Interviewer: The target is a bacterial L-rhamnose mutarotase, with this sequence: MERVASIMYLYPGNKEEYKKRHDELWPEMKEALKAHGAANYSIFLDEKTDTLFAYVEVEDKAIYDKIAETEICQKWWKYMAPIMKSNPNNSPVAVDLKEVFYLA

The starting design is a 94-residue minibinder: NELLEAFMEKVEQLQAAIRLLRKGAQKEAKEALKGMSGRQRRRYRREARRQVRADVQEIKEWEVEQMRLLIEEAEDPDPELLEMLRRTIEQLMQ

Co-folded model of the target and the binder:
């Protein structure tokens, strides 16, 4: 399992909406994540800065990254784009984080 | 037209982003105003409106930049369409 962490940027005033949409995660989006080897997916919010911290464990990063090519992921991104900073193709603006400590 | 469709999608997303931000701010205001005096509520609302305006401007600046990227990345676009889209950006920025 490879550990992946990133930062994303929520638009102000959308904390409750962000949580609601993830509480109601589309079943097809959940299945796409599982099919691409994702597990232990957590997202944390710093409410002072509206910064999202995503953590996920993946079986294979290269396979996981292909989720971006799926129709369901592209639909999910389009759905989420109005509440967070996103790229022209609707993917969330994200900064990959380097792991600097791990304790099993 | 792919460029026009993508551009209008970003415009719609900007409009949705502003609506959602205002909705969220209204919900926060309702909760925060509980227990406040009339003078405290007036002060809170004034500051909240100022913050909403700032947040809307920040979102607008980001989304307009994404619209500019769509224009810059377009391959062999119709010059009349480009002018129309650039003018639309100017209107969105005021």
């Amino acid at each position: 399992m490879e550990r992946v962490a990133s930062i994303m940027y929520l638009y102000p005033g959308n904390k409750e909406e962000y949580k609601k949409r993830h509480d109601e995660l589309w079943p097809e989006m959940k299945e796409a994540l599982k099919a691409h080897g994702a597990a232990n997916y957590s997202i944390f919010l710093d409410e002072k800065t509206d910064t999202l911290f995503a953590y996920v464990e993946v079986e294979d990063k290269a396979i996981y990254d292909k989720i971006a090519e799926t129709e369901i992921c592209q639909k999910w991104w389009k759905y989420m784009a109005p509440i967070m900073k996103s790229n022209p193709n609707n993917s969330p603006v994200a900064v990959d984080l380097k792991e600097v400590f791990y304790l099993a | 037209n792919e460029l026009l469709e993508a551009f209008m999608e970003k415009v719609e997303q900007l409009q949705a982003a502003i609506r959602l931000l205002r909705k969220g701010a209204q919900k926060e205001a309702k909760e925060a105003l509980k227990g406040m005096s009339g003078r405290q509520r007036r002060r809170y609302r004034r500051e909240a409106r100022r913050q909403v305006r700032a947040d809307v401007q920040e979102i607008k600046e980001w989304e307009v930049e994404q619209m500019r990227l769509l224009i810059e990345e377009a391959e062999d676009p119709d010059p009349e369409l480009l002018e129309m889209l650039r003018r639309t950006i100017e209107q969105l920025m005021q």

How does it sit on the target?

Designer: The structures are computed, and so is every effect on binding; none is measured. The binder engages through two helices. On the first, Ala16, Ala17 and Leu20 cover the target's Pro82 and Ile83, with Ala17 also against target Tyr11. Binder Glu9 forms a salt bridge with target Lys78 and, like binder Gln13, hydrogen-bonds to target Asn90.

The second helix lies along the target's loops. Binder Asp55 rests on target Pro12, while binder Ile59 and Glu63 meet target Tyr11. Binder Trp62 sits against the target's Lys85 and Val93, and binder Gln66, Leu69 and Leu70 gather around target Pro88.

Interviewer: With that as the template, what does the mutation A17M do?

Designer: Predicted affinity is far lower, and the candidate has no reliable placement on the target. Binder Ala17 fits against the target's Tyr11 and Pro82, probably with too little room for methionine.

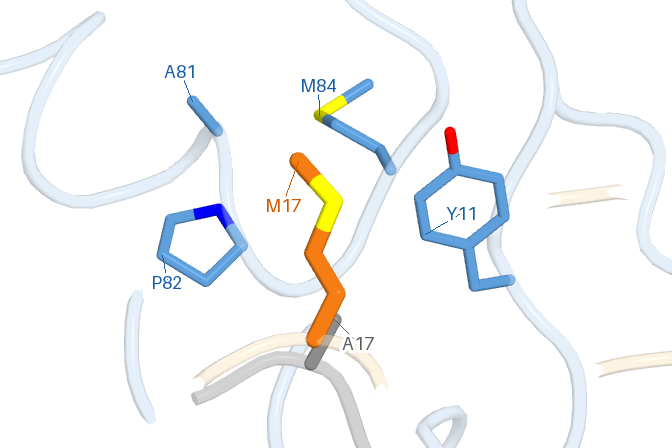
A17M beside target Tyr11, Ala81, Pro82 and Met84, with the old side chain gray, the new one orange and target residues blue. In every panel, a dashed line is a polar contact in that particular model; only those that persist from model to model count as bonds in the text.

Interviewer: What about K10P with A16G?

Designer: The pair is predicted to be strongly deleterious, leaving the binding mode uncertain. In the template, binder Lys10 only grazes the target's Ser86 to Asn90 loop, and binder Ala16 rests on target Pro82. Proline and glycine both tend to destabilize helices, so either could disturb the first helix.

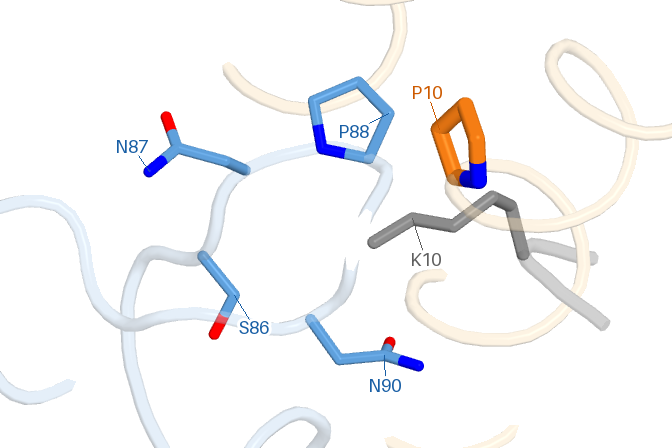
K10P near target Ser86, Asn87, Pro88 and Asn90.

Interviewer: And A16E with A17G?

Designer: Together they are predicted to be neutral, so the template stays. The binder's new glutamate still lies on target Pro82, whereas the glycine loses target Tyr11 and only brushes Pro82. New contacts may compensate: binder Lys10 reaches the target's Pro88 and Asn90, and binder Glu58 meets target Pro12.

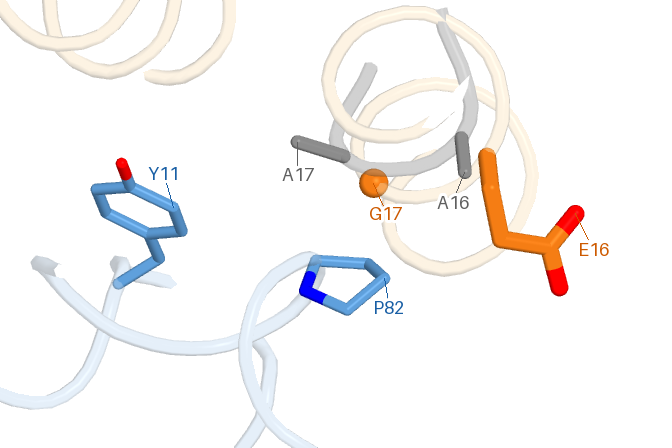
A16E and A17G with target Tyr11 and Pro82.

Interviewer: How does L21T fare?

Designer: It is a better predicted binder and becomes the template. Leu21, on the binder's first helix, hardly reaches the target's Pro12 and Asn14, but threonine hydrogen-bonds to the Pro12 backbone. Binder Glu28 also gains a salt bridge with target Lys15. A small polar side chain seems to suit this loop's exposed backbone.

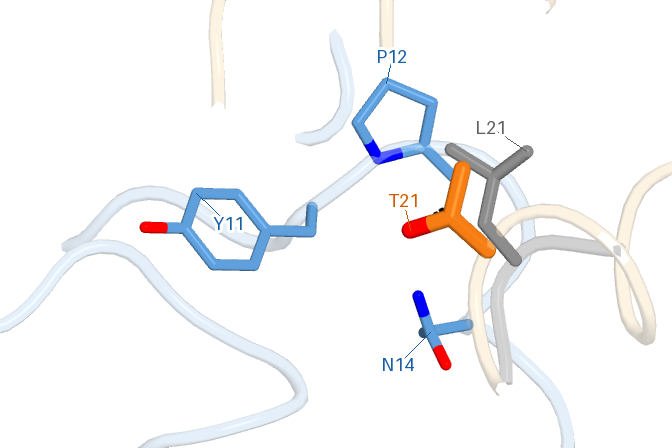
L21T beside target Tyr11, Pro12 and Asn14.

Interviewer: What happens with A17F and T21M?

Designer: That candidate underperforms badly in silico, with no dependable docked arrangement. Phenylalanine puts a ring where the binder's alanine meets target Tyr11 and Pro82, and methionine lacks the hydroxyl that bonds to target Pro12. Crowding at 17 would fit A17M, though either mutation could contribute.

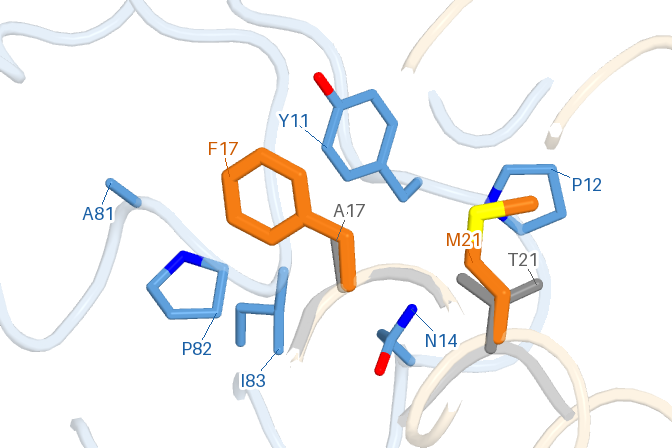
A17F and T21M among target Tyr11, Pro12, Asn14 and Pro82.

Interviewer: And L20A?

Designer: Predicted affinity is much lower. Binder Leu20 makes a hydrophobic contact with target Ile83, which alanine scarcely reaches. Along the same helix, binder Glu9 and Lys10 lose hydrogen bonds to target Asn90 and Asn87 respectively, and binder Gln13 leaves target Pro82. The leucine probably helps seat the whole helix.

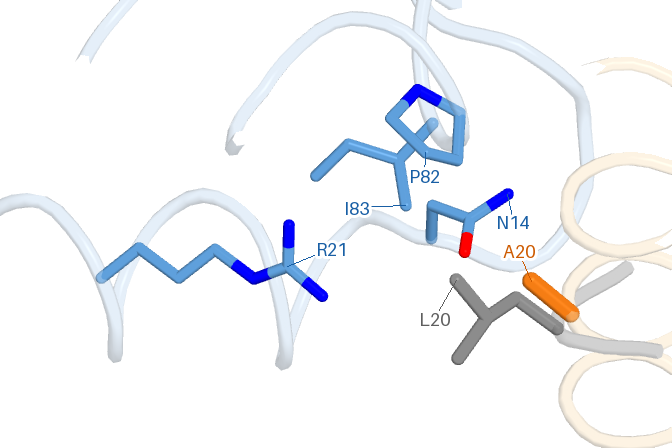
L20A with target Asn14, Arg21, Pro82 and Ile83.

Interviewer: On the second helix, what does I59F do?

Designer: It makes a far poorer predicted binder. Phenylalanine lies against target Tyr11 just as isoleucine does, but binder Glu28 loses its salt bridge with target Lys15. The ring may shift the binder, although the contacts don't fully explain so large a drop.

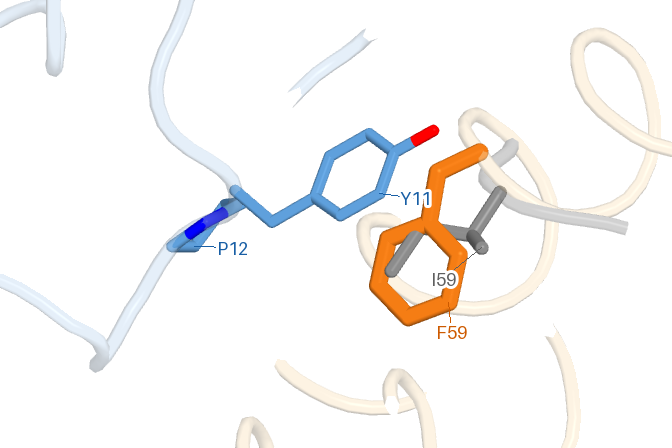
I59F next to target Tyr11 and Pro12.

Interviewer: What about L70F, further along that helix?

Designer: Predicted affinity is about the same, and the template keeps leucine. Binder Leu70 touches target Pro88, while phenylalanine finds no lasting partner. Binder Lys10 moves its backbone hydrogen bond from target Asn87 to Pro88, and binder Glu9 loses its packing on target Lys78 and its bond to Asn90. This edge appears to tolerate rearrangement.

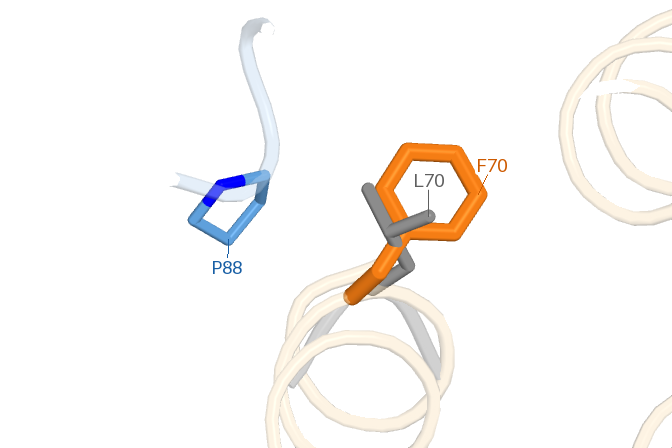
L70F near target Pro88.

Interviewer: How do E9A and I59Y work out together?

Designer: They are predicted to be highly deleterious, and the binder cannot be placed with confidence. Alanine removes the charge that pairs with target Lys78, and tyrosine brings another aromatic ring to target Tyr11. The latter echoes I59F, but their separate effects are unknown.

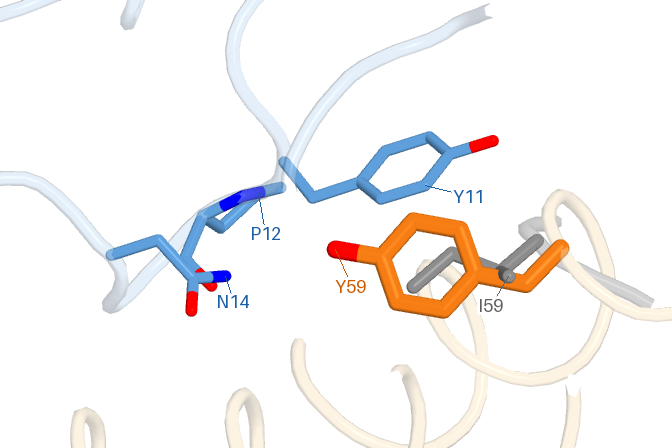
I59Y beside target Tyr11, Pro12 and Asn14.

Interviewer: And D55S?

Designer: It underperforms in silico. Serine, on the binder's second helix, keeps aspartate's contact with target Pro12. Binder Thr21 gains a hydrogen bond to target Asn14, while binder Gln13 comes off target Pro82. The smaller side chain may cover the proline less well, but the contacts give no clear cause.

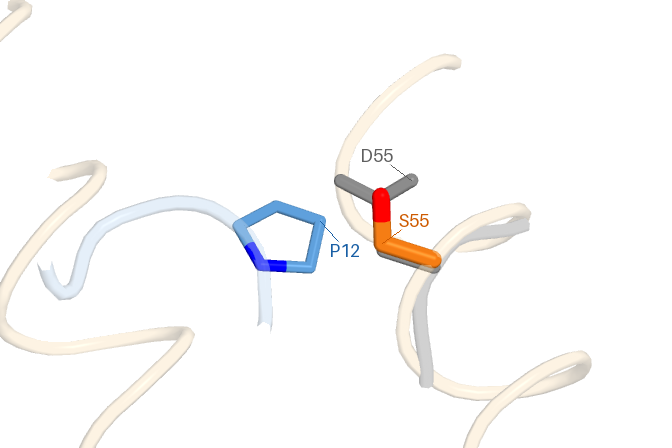
D55S against target Pro12.

Interviewer: What about K10L with E28D, both on the first helix?

Designer: Predicted affinity is substantially lower. Leucine cannot make lysine's hydrogen bond to the target's Asn87 backbone, and the shorter aspartate loses the salt bridge to target Lys15. Binder Glu9 and Leu70 also lose contacts. Binder Thr21 and Lys27 pick up target Asn14 and Glu16 respectively, apparently without making up the loss. Reach and polarity may both matter, but neither mutation is isolated.

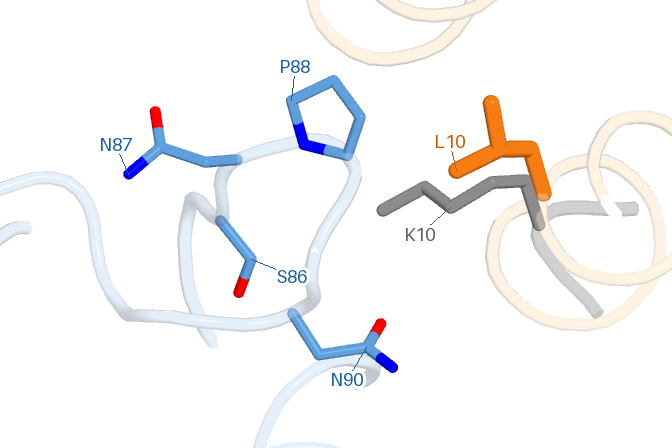
K10L near target Ser86, Asn87, Pro88 and Asn90.

Interviewer: And E28G with I59E?

Designer: This is a much poorer predicted binder, with no trustworthy pose. Glycine removes the partner of target Lys15, and glutamate puts a charge where isoleucine covers the ring of target Tyr11. Either could be costly.

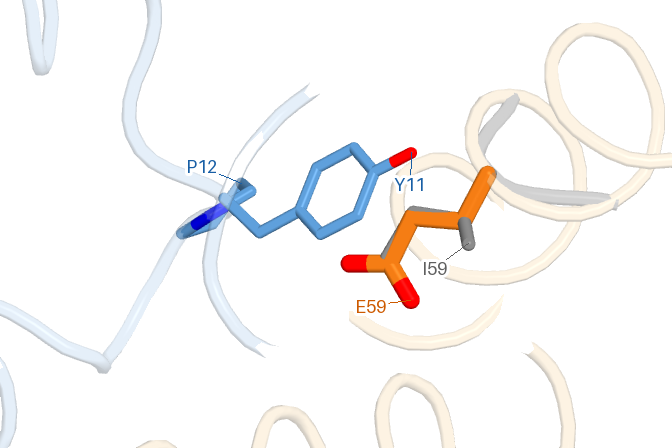
I59E beside target Tyr11 and Pro12.

Interviewer: What do Q13A and W62F do?

Designer: The candidate outperforms the template in silico, so both mutations carry forward. Alanine gives up binder Gln13's hydrogen bond to target Asn90 and most of its contact with Pro82. Phenylalanine keeps tryptophan's packing against the target's Lys85, Ser86 and Val93, without the hydrogen bond to the Ser86 backbone. Binder Lys10 now bonds to that serine. The smaller side chains may let the loop settle better, though neither can take the credit alone.

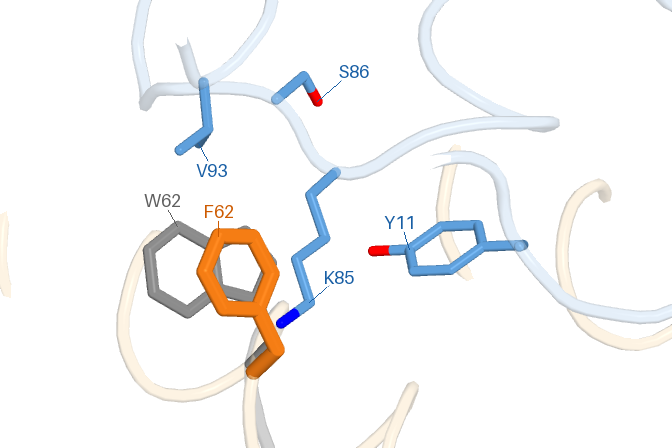
W62F among target Tyr11, Lys85, Ser86 and Val93.

Interviewer: How does D55W compare?

Designer: It is predicted to be neutral and is not kept. Tryptophan rests on target Pro12 as aspartate does, with no other contacts changing. The position seems to have room for bulk and no strict need for charge.

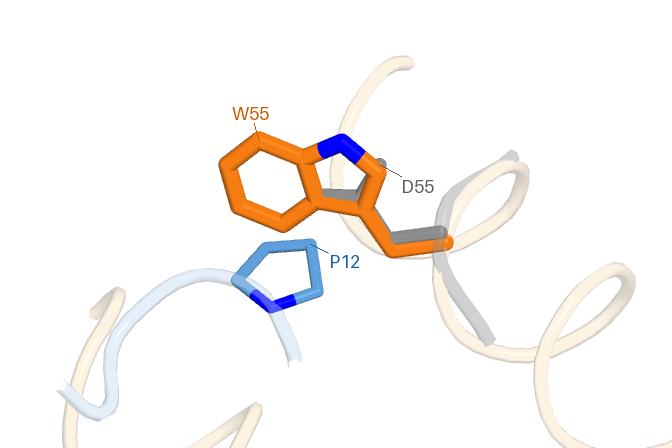
D55W against target Pro12.

Interviewer: And F62L?

Designer: Predicted affinity is far lower, and no convincing complex emerges. Binder Phe62 spreads across the target's Lys85, Ser86 and Val93. Since tryptophan also works there, this patch probably needs a broad, flat ring that leucine cannot supply.

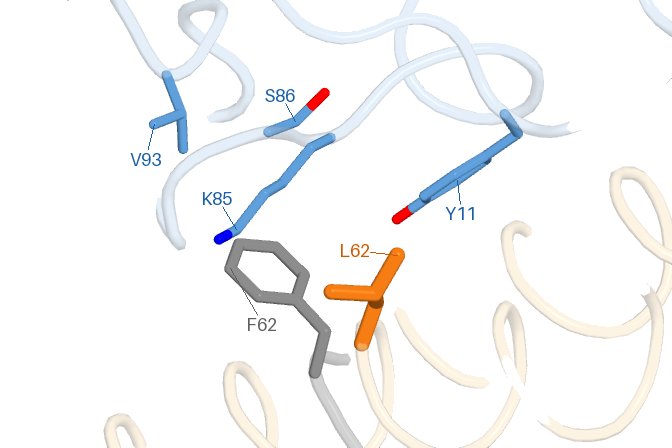
F62L with target Tyr11, Lys85, Ser86 and Val93.

Interviewer: What about A17L with D55I?

Designer: They underperform severely in silico, leaving the binder's position unresolved. Leucine enlarges the residue facing target Tyr11 and Pro82, and isoleucine replaces the aspartate on target Pro12. Given A17M and the tolerance of D55W, crowding at 17 is the likelier cause, though isoleucine's share is unknown.

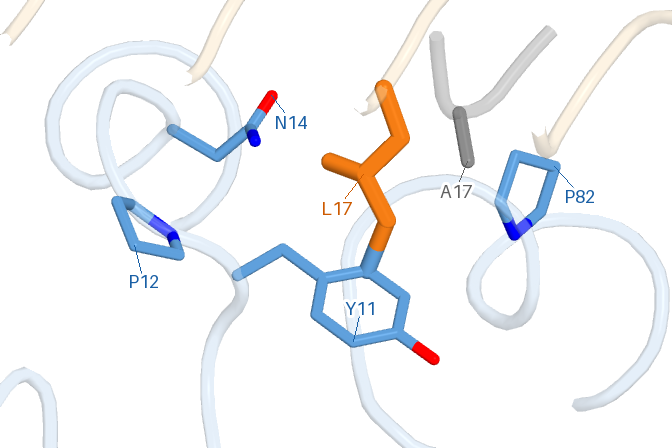
A17L beside target Tyr11, Pro12, Asn14 and Pro82.

Interviewer: How does Y44E fare?

Designer: Predicted affinity is higher, making this the new template. Neither tyrosine nor glutamate at this second-helix position makes sustained contact with the target, and binder Thr21 even loses its bond to the target's Pro12 backbone. The contacts don't explain the gain. Glutamate might act indirectly, by offsetting the binder's nearby arginines.

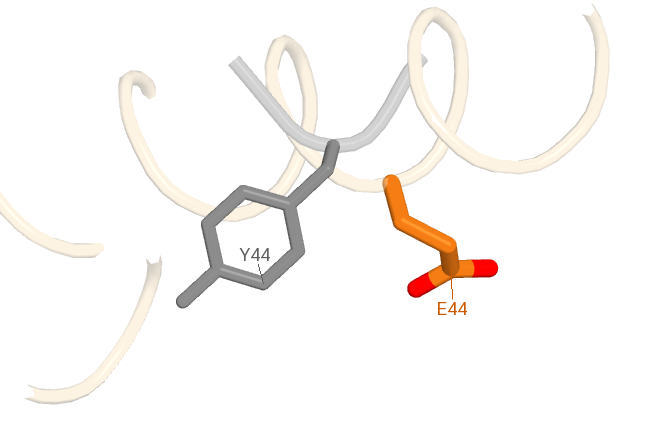
Y44E, with no target residue close enough to be drawn.

Interviewer: And E9D?

Designer: It is predicted to be neutral, so glutamate stays. The binder's shorter aspartate preserves both the packing and the salt bridge with target Lys78, suggesting that either acid can reach.

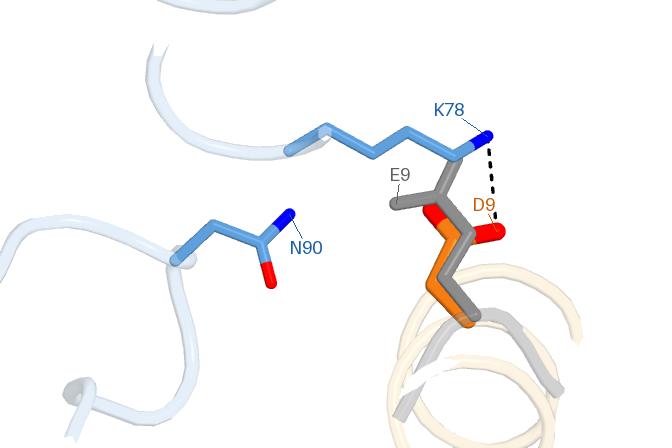
E9D near target Lys78 and Asn90.

Interviewer: Which design comes out best overall?

Designer: The one carrying Q13A, L21T, Y44E and W62F, a far better predicted binder than the start, with a confidently modelled interface. Its sequence is: NELLEAFMEKVEALQAAIRLTRKGAQKEAKEALKGMSGRQRRRERREARRQVRADVQEIKEFEVEQMRLLIEEAEDPDPELLEMLRRTIEQLMQ

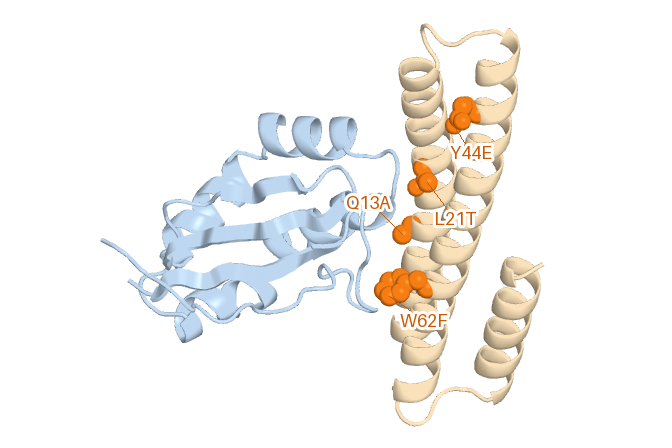
The whole final complex, with the target pale blue, the binder pale orange and side chains that differ from the start as orange spheres.

Interviewer: So what does this target want from a binder?

Designer: The predictions favor a closely fitted, largely hydrophobic center. That means a small residue at binder position 17 against target Tyr11 and Pro82, leucine at 20 on target Ile83, isoleucine at 59 on target Tyr11, and an aromatic ring at 62 across target Lys85, Ser86 and Val93.

Around it, they favor polar partners. In the final model, binder Thr21 hydrogen-bonds to target Asn14, binder Lys10 to target Ser86 and Asn87, and binder Glu63 to target Tyr11. Salt bridges join binder Glu9, Lys27 and Glu28 to target Lys78, Glu16 and Lys15 respectively, although their individual worth is not established. Away from the interface, glutamate is preferred to tyrosine at 44.

There is some latitude at binder positions 9, 55 and 70, but the predictions argue against bulk at 17, trimming 20 to alanine, a ring at 59, serine at 55 and losing the ring at 62.